# Nanobody edits against a RelE/ParE-family plasmid stabilization protein

The target is a plasmid stabilization system protein of the RelE/ParE family from Lachnospiraceae, possibly one domain of it.

Target sequence: MIYNIISTEEMEILLDECIRYLIFKLKNKGAAQHLLEGVSQIYDMLETNPYVYKISQDYFMKSFEYHEAKVTGMDYVIIYKIVDKNVYILGIFHTLENYENKIRLFWKKDIF

Starting nanobody (VHH), numbered sequentially along the chain: EVQLVESGGGLVQAGGSLRLSCVASGITLDSRATAWYRQPPGNERDWVATIFRRITIYADSVKGRFTVSRDNAKNTLYLQMNSLEPEDTATYYCWDAKRRIWGQGTLVTVSS

Folding the sequences together gives this model.
């Protein structure tokens, strides 16, 4: 079964922010290139195997069945949910930031 | 079968312009990370640019002179090369991150 991958507006904004941080703050275009490739690989996996990545252990995100996909070899995590045959990509975050709290704030603002 | 076919290379004088095309078959380009690389004579392949969704990133050596675009209706990736310099002489390849495949390349020669 093929799922429809829906990249939310917040995901597009957050990904751009990650890329800009890597390029301009860290001066590391190689990492930015690898991040884009890694995110693309997760999107491809989700088209056919969206349940391969575990549901979050965070209480709030678990209650909404949000999944966490770690970008291979990098400290980034993609948060997504599955609704019927659609996979909604909710955002991308650095694993060391408090992304669980950011997700909760986005939910309160009807971003999701 | 998945194929990437580059075209549009040729001989051009320094300061000139060329537009390269990469036509994809067997895959859809619009949701995947795709890239341009180039291989100068006798050297390794160098990264030129990557496009994923709304984000394009460029190597420093080509930023401001080269532009990547994608035509989803034609399933074609483009590289517009302006203000060409002799050091841009190379075989140019498109690359698909998911399938990890290369096209056969198209030769660009920039004369003084």
């Amino acid at each position: 079964m093929i799922y429809n991958i829906i990249s939310t507006e917040e995901m597009e904004i957050l990904l751009d922010e990650c890329i800009r941080y890597l390029i301009f703050k860290l001066k590391n275009k190689g990492a930015a290139q690898h991040l884009l490739e890694g995110v693309s690989q997760i999107y491809d996996m989700l088209e056919t195997n969206p349940y391969v990545y575990k549901i979050s252990q965070d209480y709030f995100m678990k209650s909404f069945e949000y999944h966490e996909a770690k970008v291979t070899g990098m400290d980034y995590v993609i948060i997504y949910k599955i609704v019927d045959k659609n996979v909604y990509i909710l955002g991308i975050f650095h694993t060391l930031e408090n992304y669980e709290n950011k997700i909760r704030l986005f939910w309160k603002k009807d971003i999701f | 079968e998945v194929q990437l076919v580059e075209s549009g290379g040729g001989l051009v004088q320094a300061g000139g312009s060329l537009r390269l095309s990469c036509v994809a078959s067997g895959i859809t380009l619009d949701s995947r990370a795709t890239a341009w690389y180039r291989q100068p004579p006798g050297n390794e392949r160098d990264w030129v640019a990557t496009i994923f969704r709304r984000i394009t990133i460029y190597a420093d050596s080509v930023k401001g002179r080269f532009t990547v675009s994608r035509d989803n209706a034609k399933n074609t990736l483009y590289l517009q090369m302006n203000s060409l310099e002799p050091e841009d002489t190379a075989t140019y390849y498109c690359w698909d991150a998911k399938r990890r495949i290369w096209g056969q390349g198209t030769l660009v020669t920039v004369s003084s």

Both the complexes and the binding outcomes described here come from computer modelling; none has been measured.

## p.Ala33Ile with p.Lys98Gln

This variant changes two loops of the starting design. In CDR1, Ala33 sits against target Glu37, and its backbone hydrogen-bonds to target Ser40. In CDR3, Lys98 forms a salt bridge with target Asp44. The edits replace them with Ile and Gln.

The variant comes out far behind in the prediction, so the starting design remains the best design so far. The model settles on no reliable placement, leaving no new contacts to read. Gln98 lacks the charge that pairs with Asp44, which may contribute, but the two edits are not separated.

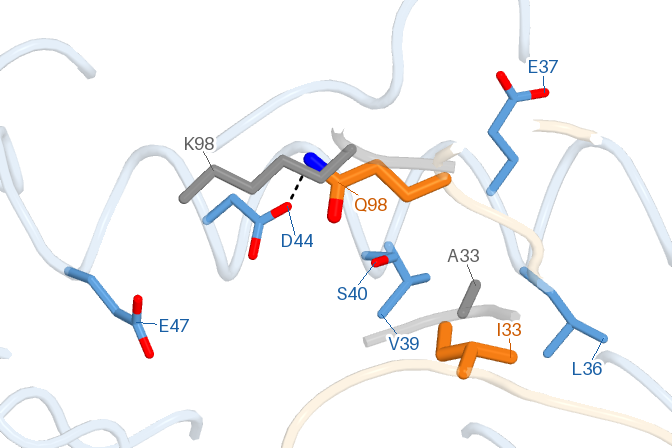
Close-up of p.Ala33Ile and p.Lys98Gln (old side chains gray, new ones orange, target residues blue), with target Leu36, Glu37, Val39, Ser40, Asp44 and Glu47. Only one of the repeated predictions is pictured each time, with dashes for its possible hydrogen bonds; the text counts only contacts that most of the models share.

## p.Arg53Gln with p.Ala97Arg

In CDR2, Arg53 pairs with target Glu12 and lies against target Tyr43. In CDR3, Ala97 rests on target Glu37. Here they become Gln and Arg.

The pair is predicted to bind worse than the best design so far, by a plain margin. Arg97 does gain a salt bridge with Glu37, and the binder's Arg32 gains one with Asp44. But Gln53 only grazes Ser7 and Tyr43, and neighboring Arg54 lets go of Glu9 and Glu12. The new charge pairs probably do not make up for those lost.

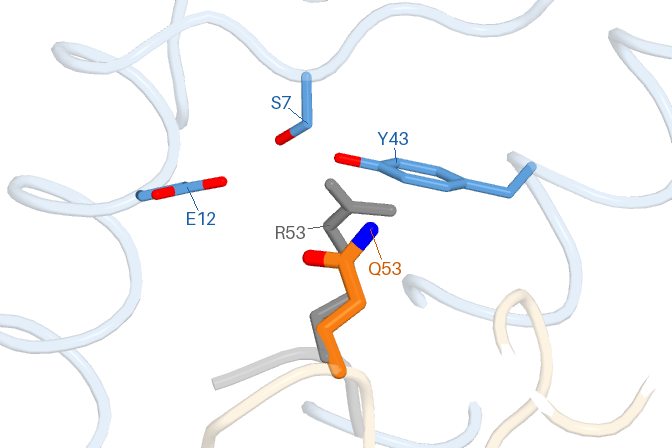
Close-up of p.Arg53Gln, with target Ser7, Glu12 and Tyr43.

## p.Phe52Asn with p.Lys98Asn

Phe52, in CDR2, lies against target Leu15, Leu36, Val39, Ser40 and Tyr43. It becomes Asn, as does Lys98, the partner of Asp44.

The predicted effect is strongly negative. No trustworthy pose emerges. A small polar side chain is a poor substitute for Phe beside so many nonpolar residues, and the lost Lys98 charge may also matter; this variant cannot divide the blame.

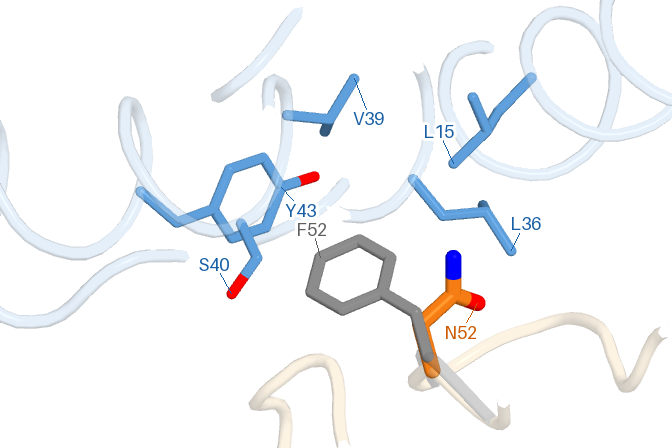
Close-up of p.Phe52Asn, the variant laid onto the earlier design's pose, with target Leu15, Leu36, Val39, Ser40 and Tyr43.

## p.Arg53Lys

This edit keeps a positive charge at position 53, where Arg pairs with Glu12 and touches Tyr43.

It is predicted to be highly deleterious. Lys53 still reaches Tyr43 but loses the salt bridge with Glu12, and Arg54 loses its contacts with Glu9 and Glu12. Positive charge alone seems not to be enough here; the weakened hold on the target's acidic residues is the likely reason.

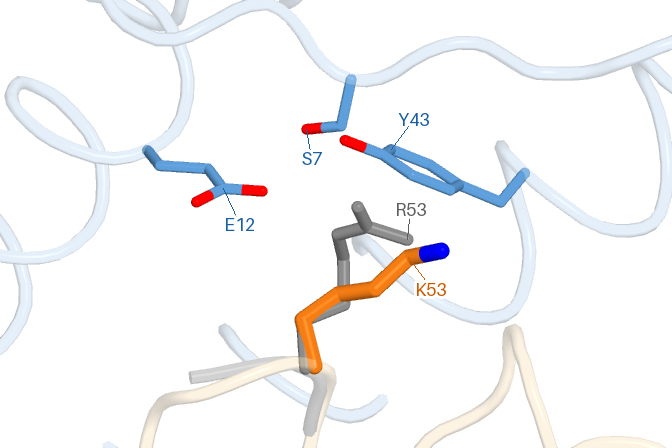
Close-up of p.Arg53Lys, with target Ser7, Glu12 and Tyr43.

## p.Phe52Tyr

Tyr keeps the aromatic ring of Phe52 and adds a hydroxyl group, facing the same mostly nonpolar group around Leu15, Leu36 and Val39.

The variant falls far behind the best design so far in the prediction, and its modelled placement is too uncertain to give contacts. The added polarity may suit these surroundings badly.

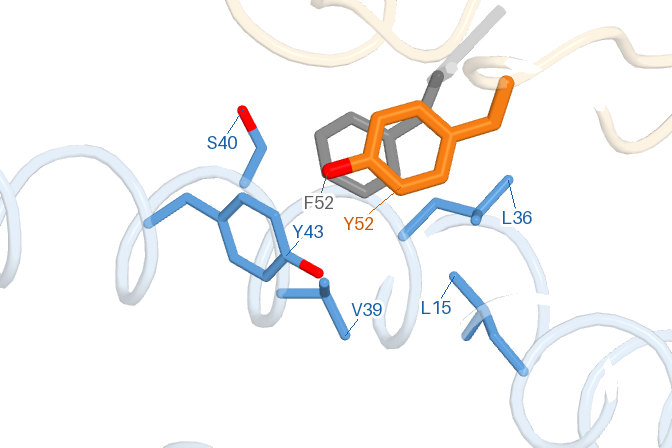
Close-up of p.Phe52Tyr, with target Leu15, Leu36, Val39, Ser40 and Tyr43.

## p.Ile57Asp with p.Trp95Tyr

Ile57, at the end of CDR2, nestles among target Ile23, Ala32, Gln33 and Leu36. Trp95, in CDR3, rests on Glu37. They become Asp and Tyr.

The combination is predicted to bind much worse, again without a dependable pose. A charged Asp is ill matched to Ile23, Ala32 and Leu36, which offers a plausible reason, though the change at Trp95 could share in the loss.

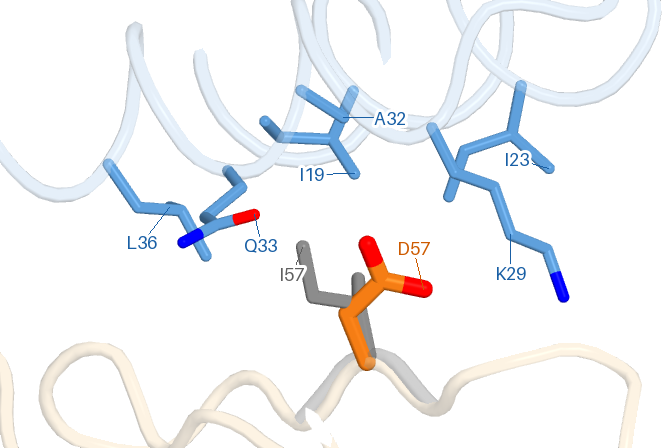
Close-up of p.Ile57Asp, the variant laid onto the earlier design's pose, with target Ile19, Ile23, Lys29, Ala32, Gln33 and Leu36.

## p.Arg54Tyr

Arg54 in CDR2 forms a salt bridge with target Glu9 and also lies against Glu12. Tyr brings an aromatic ring but no positive charge.

The edit comes out far behind in the prediction. Tyr54 stays against Glu12 and its side chain hydrogen-bonds to that residue's backbone, yet the bridge to Glu9 is gone, as is the one between Arg53 and Glu12. Losing charge pairing beside two acidic residues probably costs more than the new hydrogen bond returns.

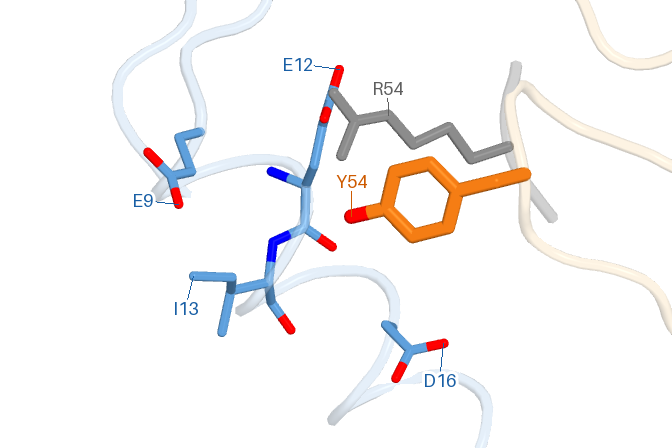
Close-up of p.Arg54Tyr, with target Glu9, Glu12, Ile13 and Asp16.

## p.Arg53Val

Val replaces Arg53 with a short, nonpolar side chain, in place of one that pairs with Glu12 and touches Tyr43.

This variant is predicted to be deleterious, plainly though not drastically. Val53 only brushes Glu12. Elsewhere, Arg54 switches its salt bridge from Glu9 to Glu12, and Arg32 and Lys98 both pair with Glu47, while Ala33 leaves Glu37. With charge pairs gained as well as lost, the contacts do not clearly explain the result.

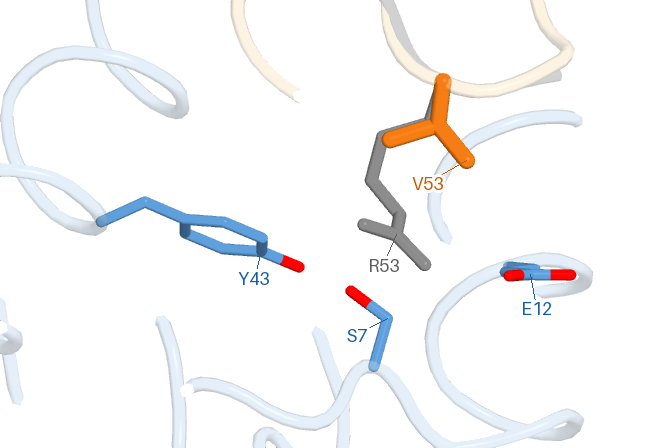
Close-up of p.Arg53Val, with target Ser7, Glu12 and Tyr43.

## p.Arg53Gln

Here the Gln edit at position 53 stands alone, with Ala97 unchanged. Arg53 again gives up its place beside Glu12 and Tyr43.

The predicted effect is negative, and large. The model finds no pose firm enough to interpret. Gln is polar but uncharged, so it cannot replace the salt bridge with Glu12, a likely part of the loss.

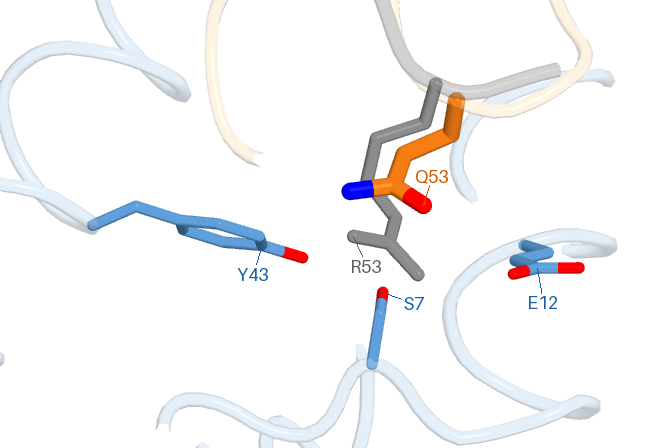
Close-up of p.Arg53Gln, with target Ser7, Glu12 and Tyr43.

## p.Ser31Asp

Ser31 in CDR1 has only slight contact with target Ser40 and Glu47. The edit gives it a negative charge.

It is predicted to bind much worse than the best design so far, and the complex is not modelled with confidence. Placing Asp near Glu47 sets like charges close together, so repulsion is a reasonable suspicion.

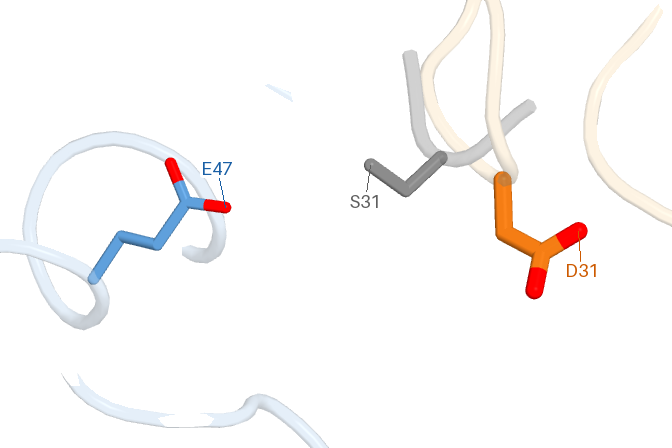
Close-up of p.Ser31Asp, with target Glu47.

## p.Arg53Gln with p.Ile57Trp

This variant pairs Gln at position 53 with a large aromatic residue at 57. In the starting design, Arg53 bridges to Glu12, and Ile57 sits among Ile23, Ala32, Gln33 and Leu36.

The variant comes out ahead in the prediction and becomes the best design so far, so both edits are carried forward. The pose shifts. Trp57 hydrogen-bonds to Asp16 and covers Asp16, Ile19, Arg20 and Leu36, while Gln53 lightly touches Ser7 and Glu12. Arg32 now pairs with Glu47, and the binder's Asp46 with Lys29. Since Gln53 alone does badly, the gain appears to depend on Trp57, whose broad ring system can meet both nonpolar and polar neighbors.

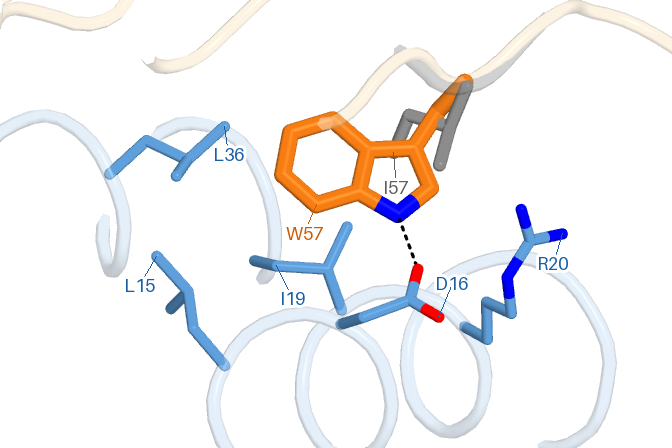
Close-up of p.Ile57Trp, the old binder laid onto the new pose, with target Leu15, Asp16, Ile19, Arg20 and Leu36.

## p.Arg54Lys with p.Ile55Phe

In the design now carrying Gln53 and Trp57, Arg54 pairs with Glu12, and Ile55 lies against Glu12 and Asp16. The edits keep the charge at 54 and enlarge the side chain at 55.

Together they are predicted to be strongly deleterious. Oddly, Lys54 keeps the salt bridge and Phe55 keeps both neighbors. The losses lie elsewhere: Arg32 releases Glu47, and Trp57 no longer rests on Asp16. These may matter, but the contacts at the edited positions do not explain the drop.

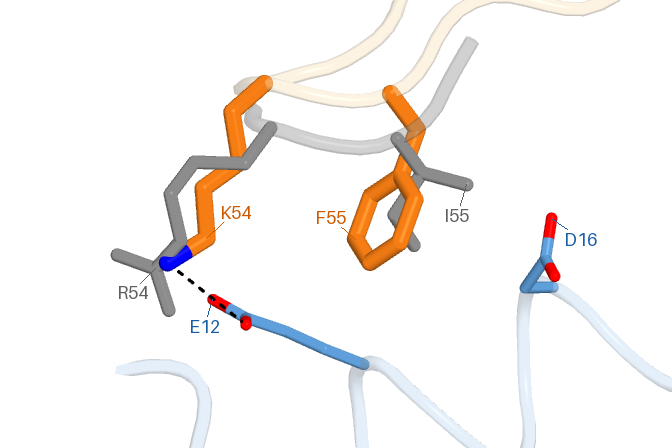
Close-up of p.Ile55Phe and p.Arg54Lys, with target Glu12 and Asp16.

## p.Phe52Leu with p.Arg54Gln

Phe52 now contacts Leu15, Val39 and Tyr43, and Arg54 holds Glu12. This variant installs Leu and Gln.

The prediction puts it plainly behind. The binder adopts a different pose, in which Leu52 meets Ile19 and Gln54 has no lasting contact. Losing the charge opposite Glu12 is one likely cause, but Leu52 may contribute too.

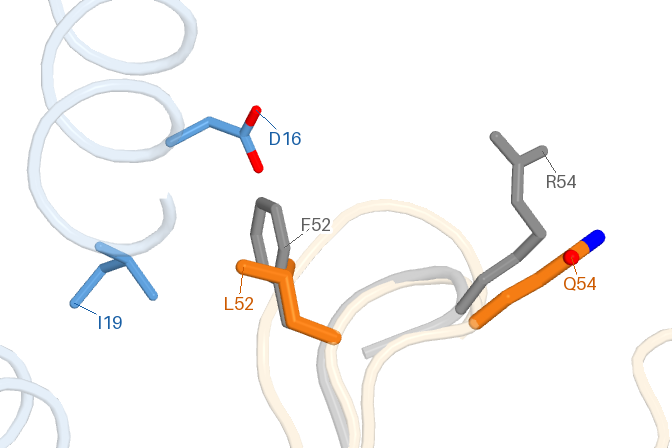
Close-up of p.Phe52Leu and p.Arg54Gln, the old binder laid onto the new pose, with target Asp16 and Ile19.

## p.Phe52Pro with p.Lys98Arg

Pro replaces the aromatic Phe52 beside Leu15, Val39 and Tyr43, while Arg replaces Lys98 opposite Asp44.

The variant is predicted to bind far worse, with no settled pose to inspect. Arg98 preserves the positive charge, so the loss of the aromatic ring at 52 is the more obvious suspect, though not an isolated one.

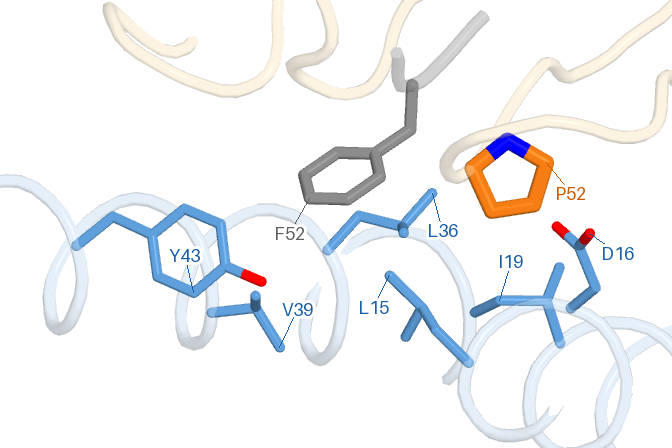
Close-up of p.Phe52Pro, with target Leu15, Asp16, Ile19, Leu36, Val39 and Tyr43.

## p.Phe52Leu

Leu is tried alone at position 52, with Arg54 intact. It stays nonpolar but is smaller than Phe and has no ring.

Its predicted effect is strongly negative. Leu52 makes only faint contact with Leu15, Leu36 and Val39, and Tyr43 drops away. The smaller side chain probably covers too little of this surface.

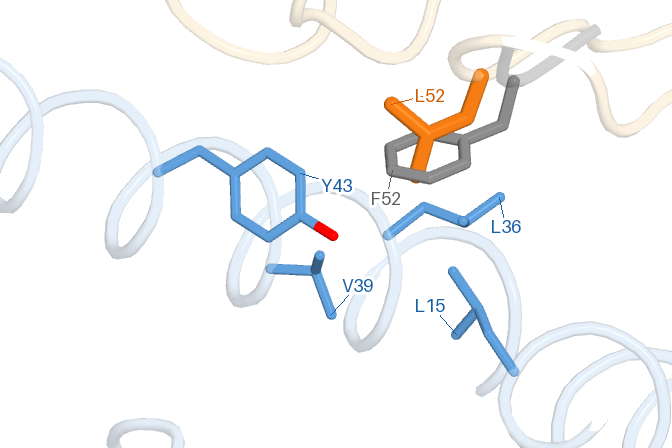
Close-up of p.Phe52Leu, with target Leu15, Leu36, Val39 and Tyr43.

## p.Ala33Phe

Ala33, in CDR1, now rests against target Leu36. The edit puts a large aromatic side chain there.

The variant is predicted to bind better, and Phe33 joins Gln53 and Trp57 in the best design so far. Phe33 covers Leu36 and Glu37, Arg32 gains a hydrogen bond to Ser40, and Phe52 and Ile55 add contacts with Ser40 and Leu15. Some CDR3 contacts are lost, including those of Trp95 with Gln33 and Ala97 with Glu37. The larger nonpolar surface against Leu36 is a likely source of the gain.

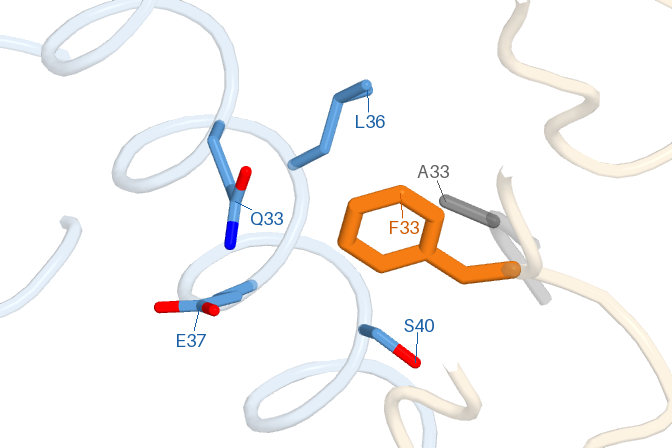
Close-up of p.Ala33Phe, with target Gln33, Leu36, Glu37 and Ser40.

## p.Trp57Glu with p.Arg100Leu

Trp57 hydrogen-bonds to Asp16 and covers Ile19, Arg20 and Leu36. Arg100, in CDR3, only skims Gln41. They become Glu and Leu.

This variant falls far behind in the prediction, with no reliable pose. Glu57 removes the aromatic surface and brings a negative charge towards Asp16, a likely problem, though the edit at 100 is not ruled out.

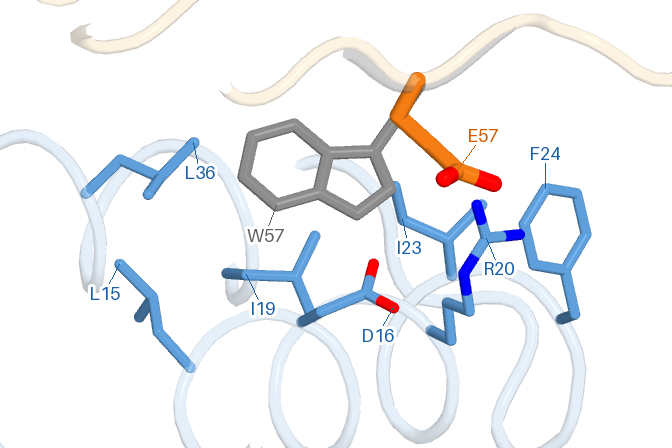
Close-up of p.Trp57Glu, the variant laid onto the earlier design's pose, with target Leu15, Asp16, Ile19, Arg20, Ile23, Phe24 and Leu36.

## The final design

The overall best carries p.Ala33Phe, p.Arg53Gln and p.Ile57Trp, and is predicted to bind far better than the starting design.

Final sequence: EVQLVESGGGLVQAGGSLRLSCVASGITLDSRFTAWYRQPPGNERDWVATIFQRITWYADSVKGRFTVSRDNAKNTLYLQMNSLEPEDTATYYCWDAKRRIWGQGTLVTVSS

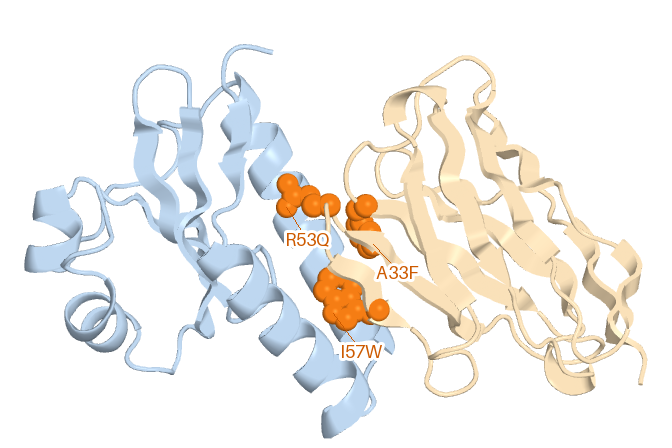
The whole final complex, target pale blue and binder pale orange, with the side chains that differ from the start as orange spheres.

## What this target wants from a binder

The predictions favor a nonpolar, aromatic core ringed by positive charge. Phe52 is the clearest anchor, set against target Leu15, Leu36 and Val39: Tyr and Leu each fail alone in the predictions, and Asn and Pro fail in pairs. Position 57 favors Trp, which spans Ile19, Leu36 and Asp16; acidic residues there look unwise, though both came with a second edit. Position 33 favors Phe against Leu36.

Around this core, the target's acidic residues call for Arg. Arg54 faces Glu12, and replacing it with Tyr is predicted to be costly; Lys and Gln were tried only in pairs. Arg32 faces Asp44 and Glu47 but was never varied. A positive charge at 98 looks sensible, without a test of its own. New negative charge near Glu47, as with Asp31, is best avoided.

Position 53 depends on its context. Arg is favored in the starting design, yet Gln is accepted once Trp57 is present, where the final model shows it hydrogen-bonding to Ser7. An edit that fails alone may therefore deserve another look after the pose shifts.